Target: DUF1311 domain-containing protein from an unclassified Brevundimonas.

Target sequence: MPVLASLLFGAALMQEKSNLSAAYDACLARARGITVEVRACTSQEHRRQDSRLNATYRELMRRLPESRRAGLRDAQRAWIAFREAECDYRGEQQGGGTLQAVIIDSCWLSFTAERADQLQHALEFEREYGD

Starting nanobody sequence: QVQLVESGGGSVQAGGSLRLSCAASGQFLFSFTIGWFRQAPGKEREGVAALSLSDGTTYYADSVKGRFTVSLDNAKNTVYLQMNSLKPEDTALYYCAATGGSLLEDLDEEDFRYWGQGTQVTVSA

A model of the two together, with the target as the first chain:
Amino acid sequence: MPVLASLLFGAALMQEKSNLSAAYDACLARARGITVEVRACTSQEHRRQDSRLNATYRELMRRLPESRRAGLRDAQRAWIAFREAECDYRGEQQGGGTLQAVIIDSCWLSFTAERADQLQHALEFEREYGD
Amino acid sequence: QVQLVESGGGSVQAGGSLRLSCAASGQFLFSFTIGWFRQAPGKEREGVAALSLSDGTTYYADSVKGRFTVSLDNAKNTVYLQMNSLKPEDTALYYCAATGGSLLEDLDEEDFRYWGQGTQVTVSA
Repeated sequence: MPVLASLLFGAALMQEKSNLSAAYDACLARARGITVEVRACTSQEHRRQDSRLNATYRELMRRLPESRRAGLRDAQRAWIAFREAECDYRGEQQGGGTLQAVIIDSCWLSFTAERADQLQHALEFEREYGD
Repeated sequence: QVQLVESGGGSVQAGGSLRLSCAASGQFLFSFTIGWFRQAPGKEREGVAALSLSDGTTYYADSVKGRFTVSLDNAKNTVYLQMNSLKPEDTALYYCAATGGSLLEDLDEEDFRYWGQGTQVTVSA
């Protein structure tokens, strides 16, 4: 599967094919816009995506040659710092209250799921070409 | 936002014990790592111990292994540092710190965004 075709196809599909689970979609449907229920749904999905991110990162680290591990470690540390700062920044734009909390929750979930996908693509590359 | 409140510092004679507490509050704490750092007079701040809240992984500086234990009370969102066999060189201002990353590989303070105000531990000879 050519990388260029995946990138072009992935841009449209990634927005449509959310990297979030069907369980999350079902949870949101049951919540019917009630804030406390929506936040619970988001928290449950964040736990799933965080677990996927951590497992993927550990496997990618295990497969990388020692000389390349520091680079991934540095990138991950920077990403963690970025997510924390960016989601705080986005939340401050809303001026407080329940909307701010929902925006921060959604920001954390979105970045975490996206990073897990990025690491999964890197892992697939190493599995195919990393001998 | 994460808030951290330390307590339990004090004075003790060498060989004694203290337990420090770090009460944490904030969103998504289940994915955080809570670390303990200390700064002795005239020295740089150093990592002491840490606990990943997501999977329970713990880390200890070599200087405290076997003497210090980190643990979690899930019901209270409180991380404890049990310090046994205390030595005068353990005298320091102890800080609780937190980061949203659960992939703990070392005790580097630059990885920690949120910090408490610190609690003093003094160990007399």

Every structure and every effect described here is the output of a prediction model; no binding has been measured. Residues are numbered sequentially along each chain.

### Variant 1: R113->V

The mutation R113->V, in CDR3 of the binder, ranks lower than the parent, which is the starting design. In the parent, R113 lies against E84 and A85 of the target and forms a salt bridge with D88. V113 keeps no lasting contact with the target. Two neighbouring hydrogen bonds also disappear, from T99 to E84 and from Y114 to D88, while D106 gains a salt bridge with R73. The likely reason for the predicted loss is charge: valine cannot pair with the acidic residues here. The starting design remains the parent.

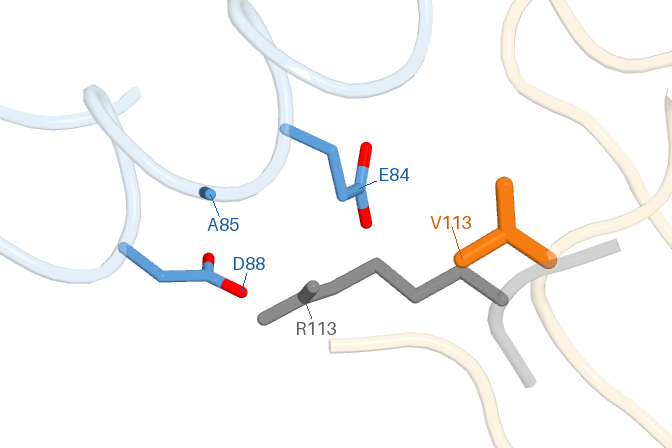
Close-up of R113->V with target residues E84, A85 and D88; the old side chain is gray, the new one orange and the target's residues blue. Throughout, dashed lines are the polar contacts of just the one model drawn; the text follows the consensus of the predictions, so the two can differ.

### Variant 2: E105->V

E105->V, also in CDR3, is predicted to be close to neutral, so the parent is unchanged. E105 packs against target R73 and forms a salt bridge with it. V105 has only slight contact with R73, and nearby L104 now packs on R77. Losing an ion pair with so little predicted effect suggests that this one contributes modestly, perhaps because the new nonpolar contact offsets it. The contacts alone cannot settle which.

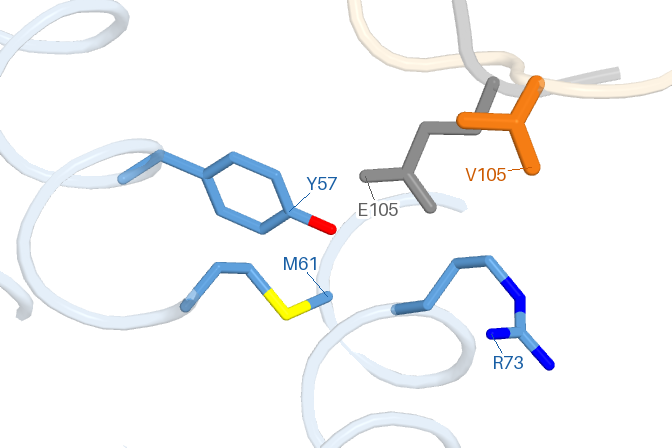
Close-up of E105->V with target residues Y57, M61 and R73.

### Variant 3: S54->M

With S54->M, in CDR2, the variant comes out behind the parent in the prediction. S54 is a small polar residue that lightly contacts target D50 and N54. M54 reaches further and packs on N54, yet this added contact brings no predicted gain. A plausible reason is polarity: methionine's nonpolar side chain is a poor match for an acid and an amide. The starting design stays as the parent.

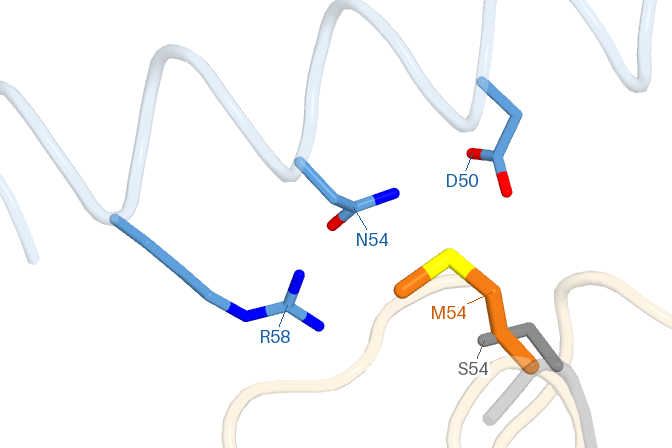
Close-up of S54->M with target residues D50, N54 and R58.

### Variant 4: S54->L

S54->L tests a branched nonpolar side chain at the same CDR2 position, and the modelled interface deteriorates. L54 packs on target R47 and D50, where S54 makes only light contact with D50 and N54. Elsewhere, Q27 gains packing on target A101 and I104, and F30 gains packing on S43, but E105 no longer packs on R73. As with methionine, the probable difficulty is a greasy side chain set among charged and polar residues. The mutation is not carried forward.

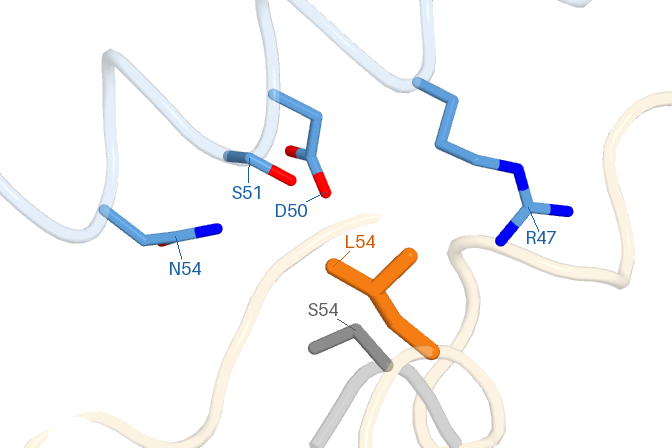
Close-up of S54->L with target residues R47, D50, S51 and N54.

### Variant 5: G101->E

The mutation G101->E, in CDR3, is predicted to be harmful relative to the same parent. G101 has no side chain beyond hydrogen and lies close to target I80, R83 and E84, with little contact. E101 packs on I80. Q27 and F30 pick up packing on the target, but T99 loses its hydrogen bond to E84 and R113 loses its packing on A85. One likely reason is that a charged side chain gains little from resting against nonpolar isoleucine. The parent keeps G101.

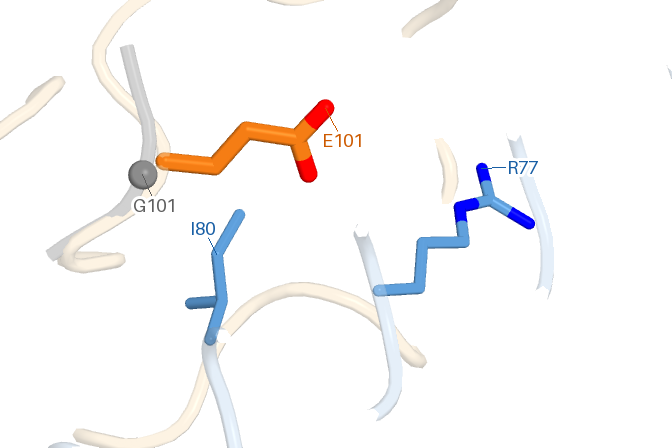
Close-up of G101->E with target residues R77 and I80.

### Variant 6: F28->Y

F28->Y, in CDR1, ranks level with the parent, which therefore stands. F28 packs on S43, H46, D105 and W108 of the target. Y28 keeps D105 and W108, gives up S43 and H46, and adds I104. The whole pose shifts: R113 pairs with E84, Y114 forms a hydrogen bond to E84, and L104 packs on Y57, while the D55 salt bridge with R58 and the T99 hydrogen bond to E84 are lost. Tyrosine preserves the aromatic ring, which probably explains why the position tolerates it.

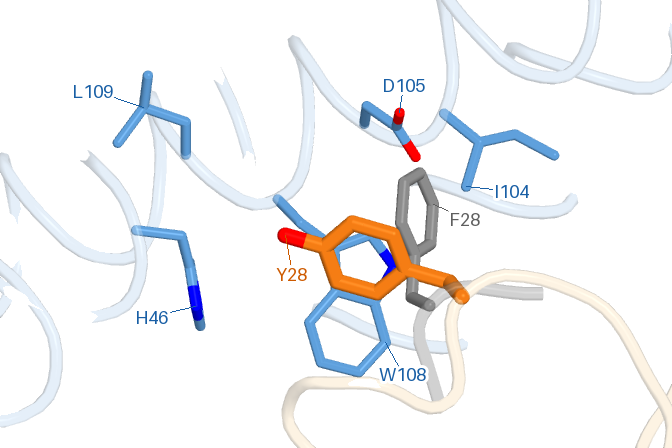
Close-up of F28->Y, with the old binder laid onto the new pose and target residues H46, I104, D105, W108 and L109.

### Variant 7: L103->P

L103->P, in CDR3, brings a predicted loss. In the parent, L103 packs on target N54, Y57 and Q76. P103 holds no steady contact with any target residue, and the salt bridge between D55 in CDR2 and target R58 also goes. Proline's small, rigid ring probably cannot replace the reach of leucine's nonpolar side chain. The starting design is still the parent.

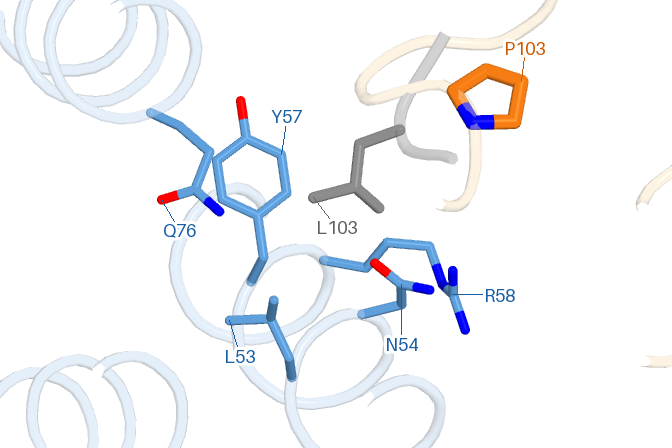
Close-up of L103->P with target residues L53, N54, Y57, R58 and Q76.

### Variant 8: Y114->S

The change Y114->S, near the end of CDR3, is predicted to be harmless, though it offers no improvement and is not adopted. Y114 forms a hydrogen bond to target D88, whereas S114 has no steady contact. The hydrogen bonds to E84 from T99 and from the backbone of G100 vanish as well, and F28 gains packing on T42. Serine is probably too short to reach D88 as tyrosine does, but the contacts do not explain why losing three hydrogen bonds costs so little in the prediction.

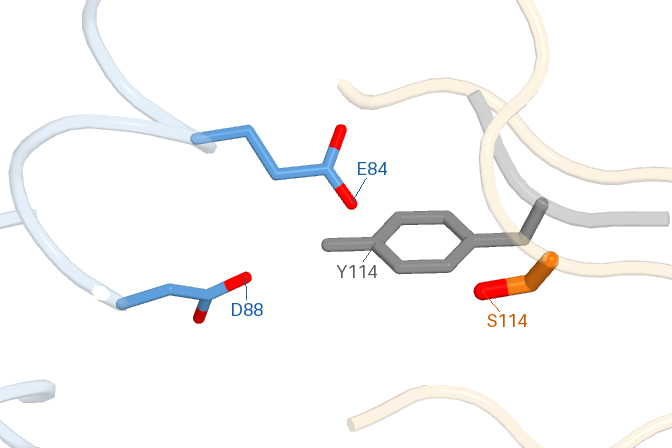
Close-up of Y114->S with target residues E84 and D88.

### Variant 9: R113->I

Returning to CDR3 position 113, R113->I comes out behind the parent. The arginine's packing on E84 and A85 and its salt bridge with D88 give way to packing on target I80. Q1 gains a hydrogen bond to D88, and Q27 and S102 gain packing, but T99 and the G100 backbone lose their hydrogen bonds to E84, and E105 loses its packing on R73. As with valine, the missing positive charge beside E84 and D88 is the likely reason. R113 is retained.

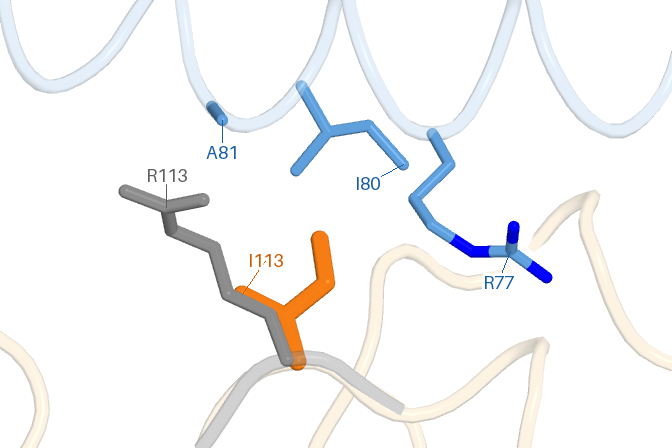
Close-up of R113->I, with the old binder laid onto the new pose and target residues R77, I80 and A81.

### Variant 10: R113->K

R113->K keeps the positive charge at this position, and the variant still ranks lower than the parent. K113 packs on target E84 and forms salt bridges with both E84 and D88, while Y114 gains packing and a hydrogen bond at E84. Against that, the hydrogen bonds to E84 from T99 and the G100 backbone are lost, as is F28's packing on S43. Charge alone therefore does not seem to be enough here; arginine's larger, flatter charged group may suit the site better. The parent is unchanged.

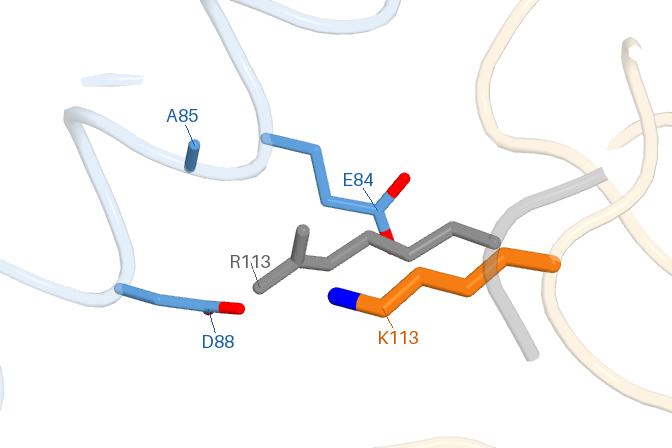
Close-up of R113->K with target residues E84, A85 and D88.

### Variant 11: L104->D

With L104->D, in the middle of CDR3, the variant comes out ahead of the parent in the prediction, and it becomes the new parent. L104 has no steady contact with the target. D104 forms a salt bridge with R73 and both packs on and hydrogen-bonds to Y57. S54 gains a hydrogen bond to N54, and F30 gains packing on D50. F28 exchanges S43 for I104, and the E84 hydrogen bonds from T99 and the G100 backbone are lost. The gain plausibly comes from placing a negative charge beside a basic residue, in place of an idle nonpolar side chain.

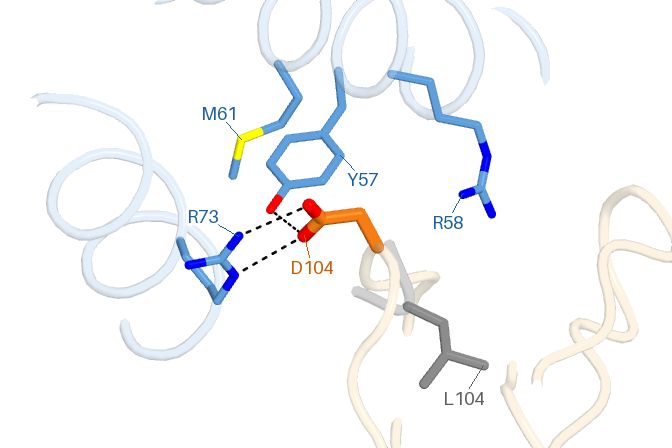
Close-up of L104->D, with the old binder laid onto the new pose and target residues Y57, R58, M61 and R73.

### Variant 12: S52->Y

S52->Y, in CDR2, is predicted to be harmful when added to the D104 parent. S52 only grazes target R58. Y52 hydrogen-bonds to D50 and packs on N54, so it makes more contact of its own, but S54 loses its hydrogen bond to N54 and D104 loses its packing on Y57. A likely reading is that the bulky ring crowds a spot that suits a small residue. S52 stays in the parent.

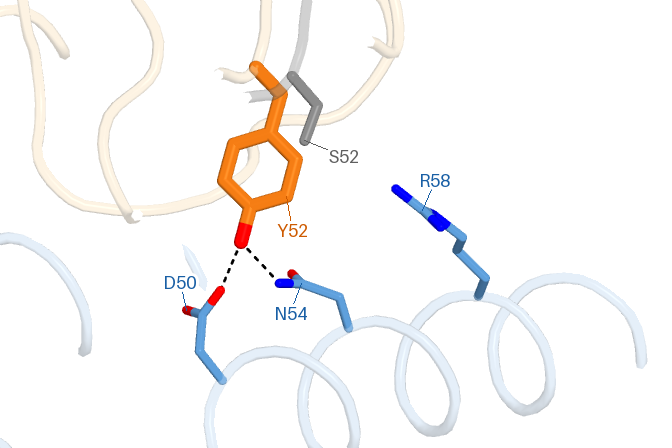
Close-up of S52->Y with target residues D50, N54 and R58.

### Variant 13: S31->L

S31->L, in CDR1, gives a large predicted loss against the D104 parent. S31 lightly contacts target D50 and W108, while L31 packs on H46. Three other contacts disappear: F30's packing on D50, S54's hydrogen bond to N54 and D104's hydrogen bond to Y57. The larger nonpolar side chain probably disturbs its surroundings more than its own packing repays. The parent keeps S31.

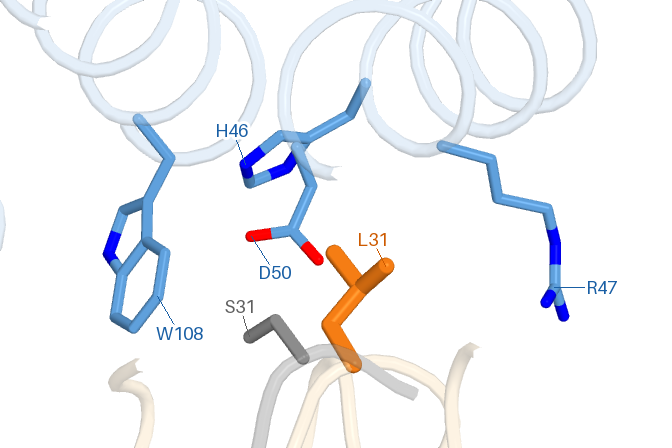
Close-up of S31->L with target residues H46, R47, D50 and W108.

### Variant 14: L103->S

The mutation L103->S revisits CDR3 position 103, now beside D104, and the modelled interface deteriorates. In this parent, L103 lies near target Y57, R58, Q76, R77 and I80, touching each only lightly. S103 no longer reaches Q76 or I80, and D104 loses both its hydrogen bond to Y57 and its packing there. Serine is smaller and more polar than leucine, so a loss of nonpolar reach is the likely cause, in keeping with the proline variant. L103 is kept.

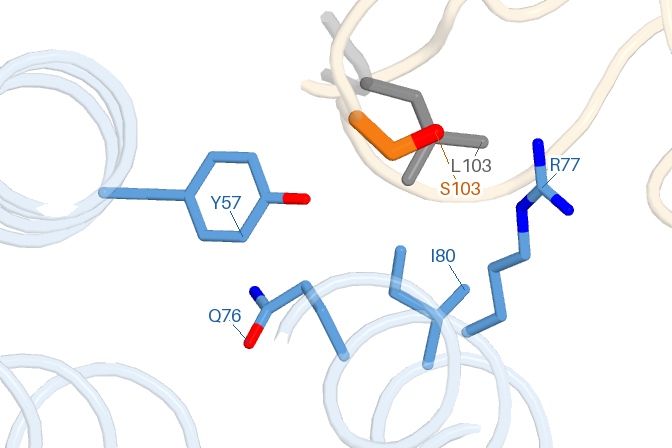
Close-up of L103->S with target residues Y57, Q76, R77 and I80.

### Variant 15: S31->P

S31->P, at the CDR1 position already tested with leucine, falls far behind the same parent in the prediction. P31 lightly contacts target H46 and W108, where S31 lightly contacts D50 and W108. The wider changes are larger: F28 loses its packing on H46, F30 loses its packing on D50, and D104 loses its hydrogen bond to Y57. Proline's rigidity may upset the loop that carries the two phenylalanines. The parent does not change.

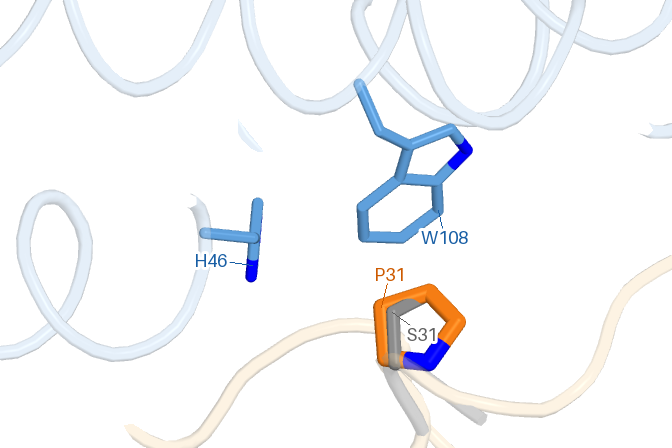
Close-up of S31->P, with the old binder laid onto the new pose and target residues H46 and W108.

### Variant 16: D106->E

D106->E, in CDR3, yields a predicted gain over the D104 parent and is carried forward, so the parent now holds both D104 and E106. The direct contacts do not account for this. D106 forms a salt bridge with target R77, and E106, though equally negative, has no steady contact. D104 also loses its packing on Y57. The one new contact is a hydrogen bond from the backbone of L103 to R58, which may help but is thin evidence for the cause.

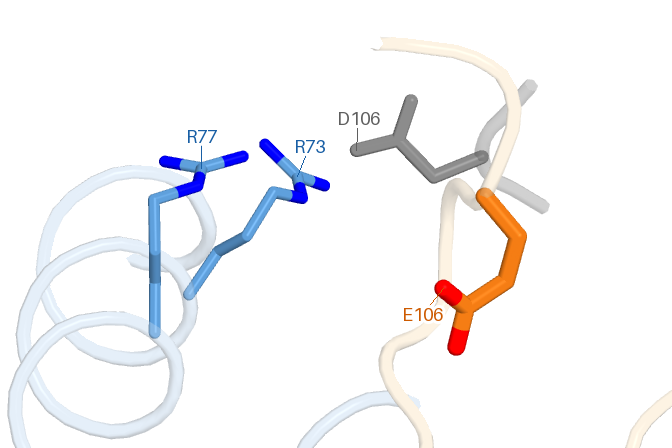
Close-up of D106->E with target residues R73 and R77.

### Variant 17: T57->S

T57->S, in CDR2, ranks far lower than the parent carrying D104 and E106. T57 packs on target R58; S57 hydrogen-bonds to R58 instead. Y59 loses its own hydrogen bond to R58, and L103 loses its packing on Q76 and I80. The mutation removes just one methyl group, so the lost packing on R58 is a reasonable suspect, although so large a predicted effect is more than that contact readily explains. T57 is retained.

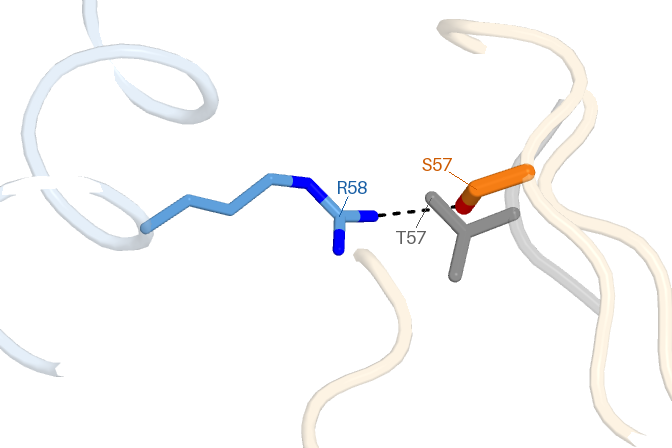
Close-up of T57->S with target residue R58.

### Final design and what the target favors

The best design overall is the starting nanobody with L104->D and D106->E, predicted to be far better than the start, with a confidently modelled interface.

Final sequence: QVQLVESGGGSVQAGGSLRLSCAASGQFLFSFTIGWFRQAPGKEREGVAALSLSDGTTYYADSVKGRFTVSLDNAKNTVYLQMNSLKPEDTALYYCAATGGSLDEELDEEDFRYWGQGTQVTVSA

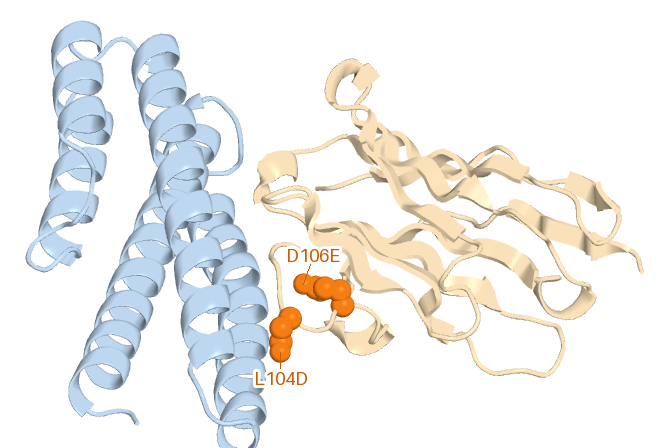
The whole final complex, with the target in pale blue, the binder in pale orange and the side chains that differ from the start as orange spheres.

The predictions favor a binder that matches the character of each part of this helical surface. Around H46, I104, D105 and W108, they favor aromatic side chains from CDR1, supplied by F28, F30 and F32; tyrosine is tolerated at 28. Serine at 31 is best left alone, since both leucine and proline there are predicted to be strongly harmful.

In CDR2, small polar residues suit positions 52 and 54, next to D50, N54 and R58. Larger side chains there make new contacts yet still rank lower. T57 appears important beside R58, for reasons only partly visible in the model.

In CDR3, the basic patch of R73 and R77 favors acidic side chains. D104 is the clearest example, while E105 seems dispensable, at least in the starting design. E106 is favored over D106 without a contact that explains it. Position 103 calls for leucine, whose nonpolar side chain reaches Q76 and I80 in the final model; proline and serine both fall short. Position 113, facing the acidic E84 and D88, favors arginine specifically, since valine, isoleucine and even lysine rank lower. Y114 can become serine at little predicted cost, and glycine is preferred to glutamate at 101.

Above all, the predictions advise against judging a mutation by its own new contacts: several that gain packing or a hydrogen bond still lose ground as neighbouring contacts change.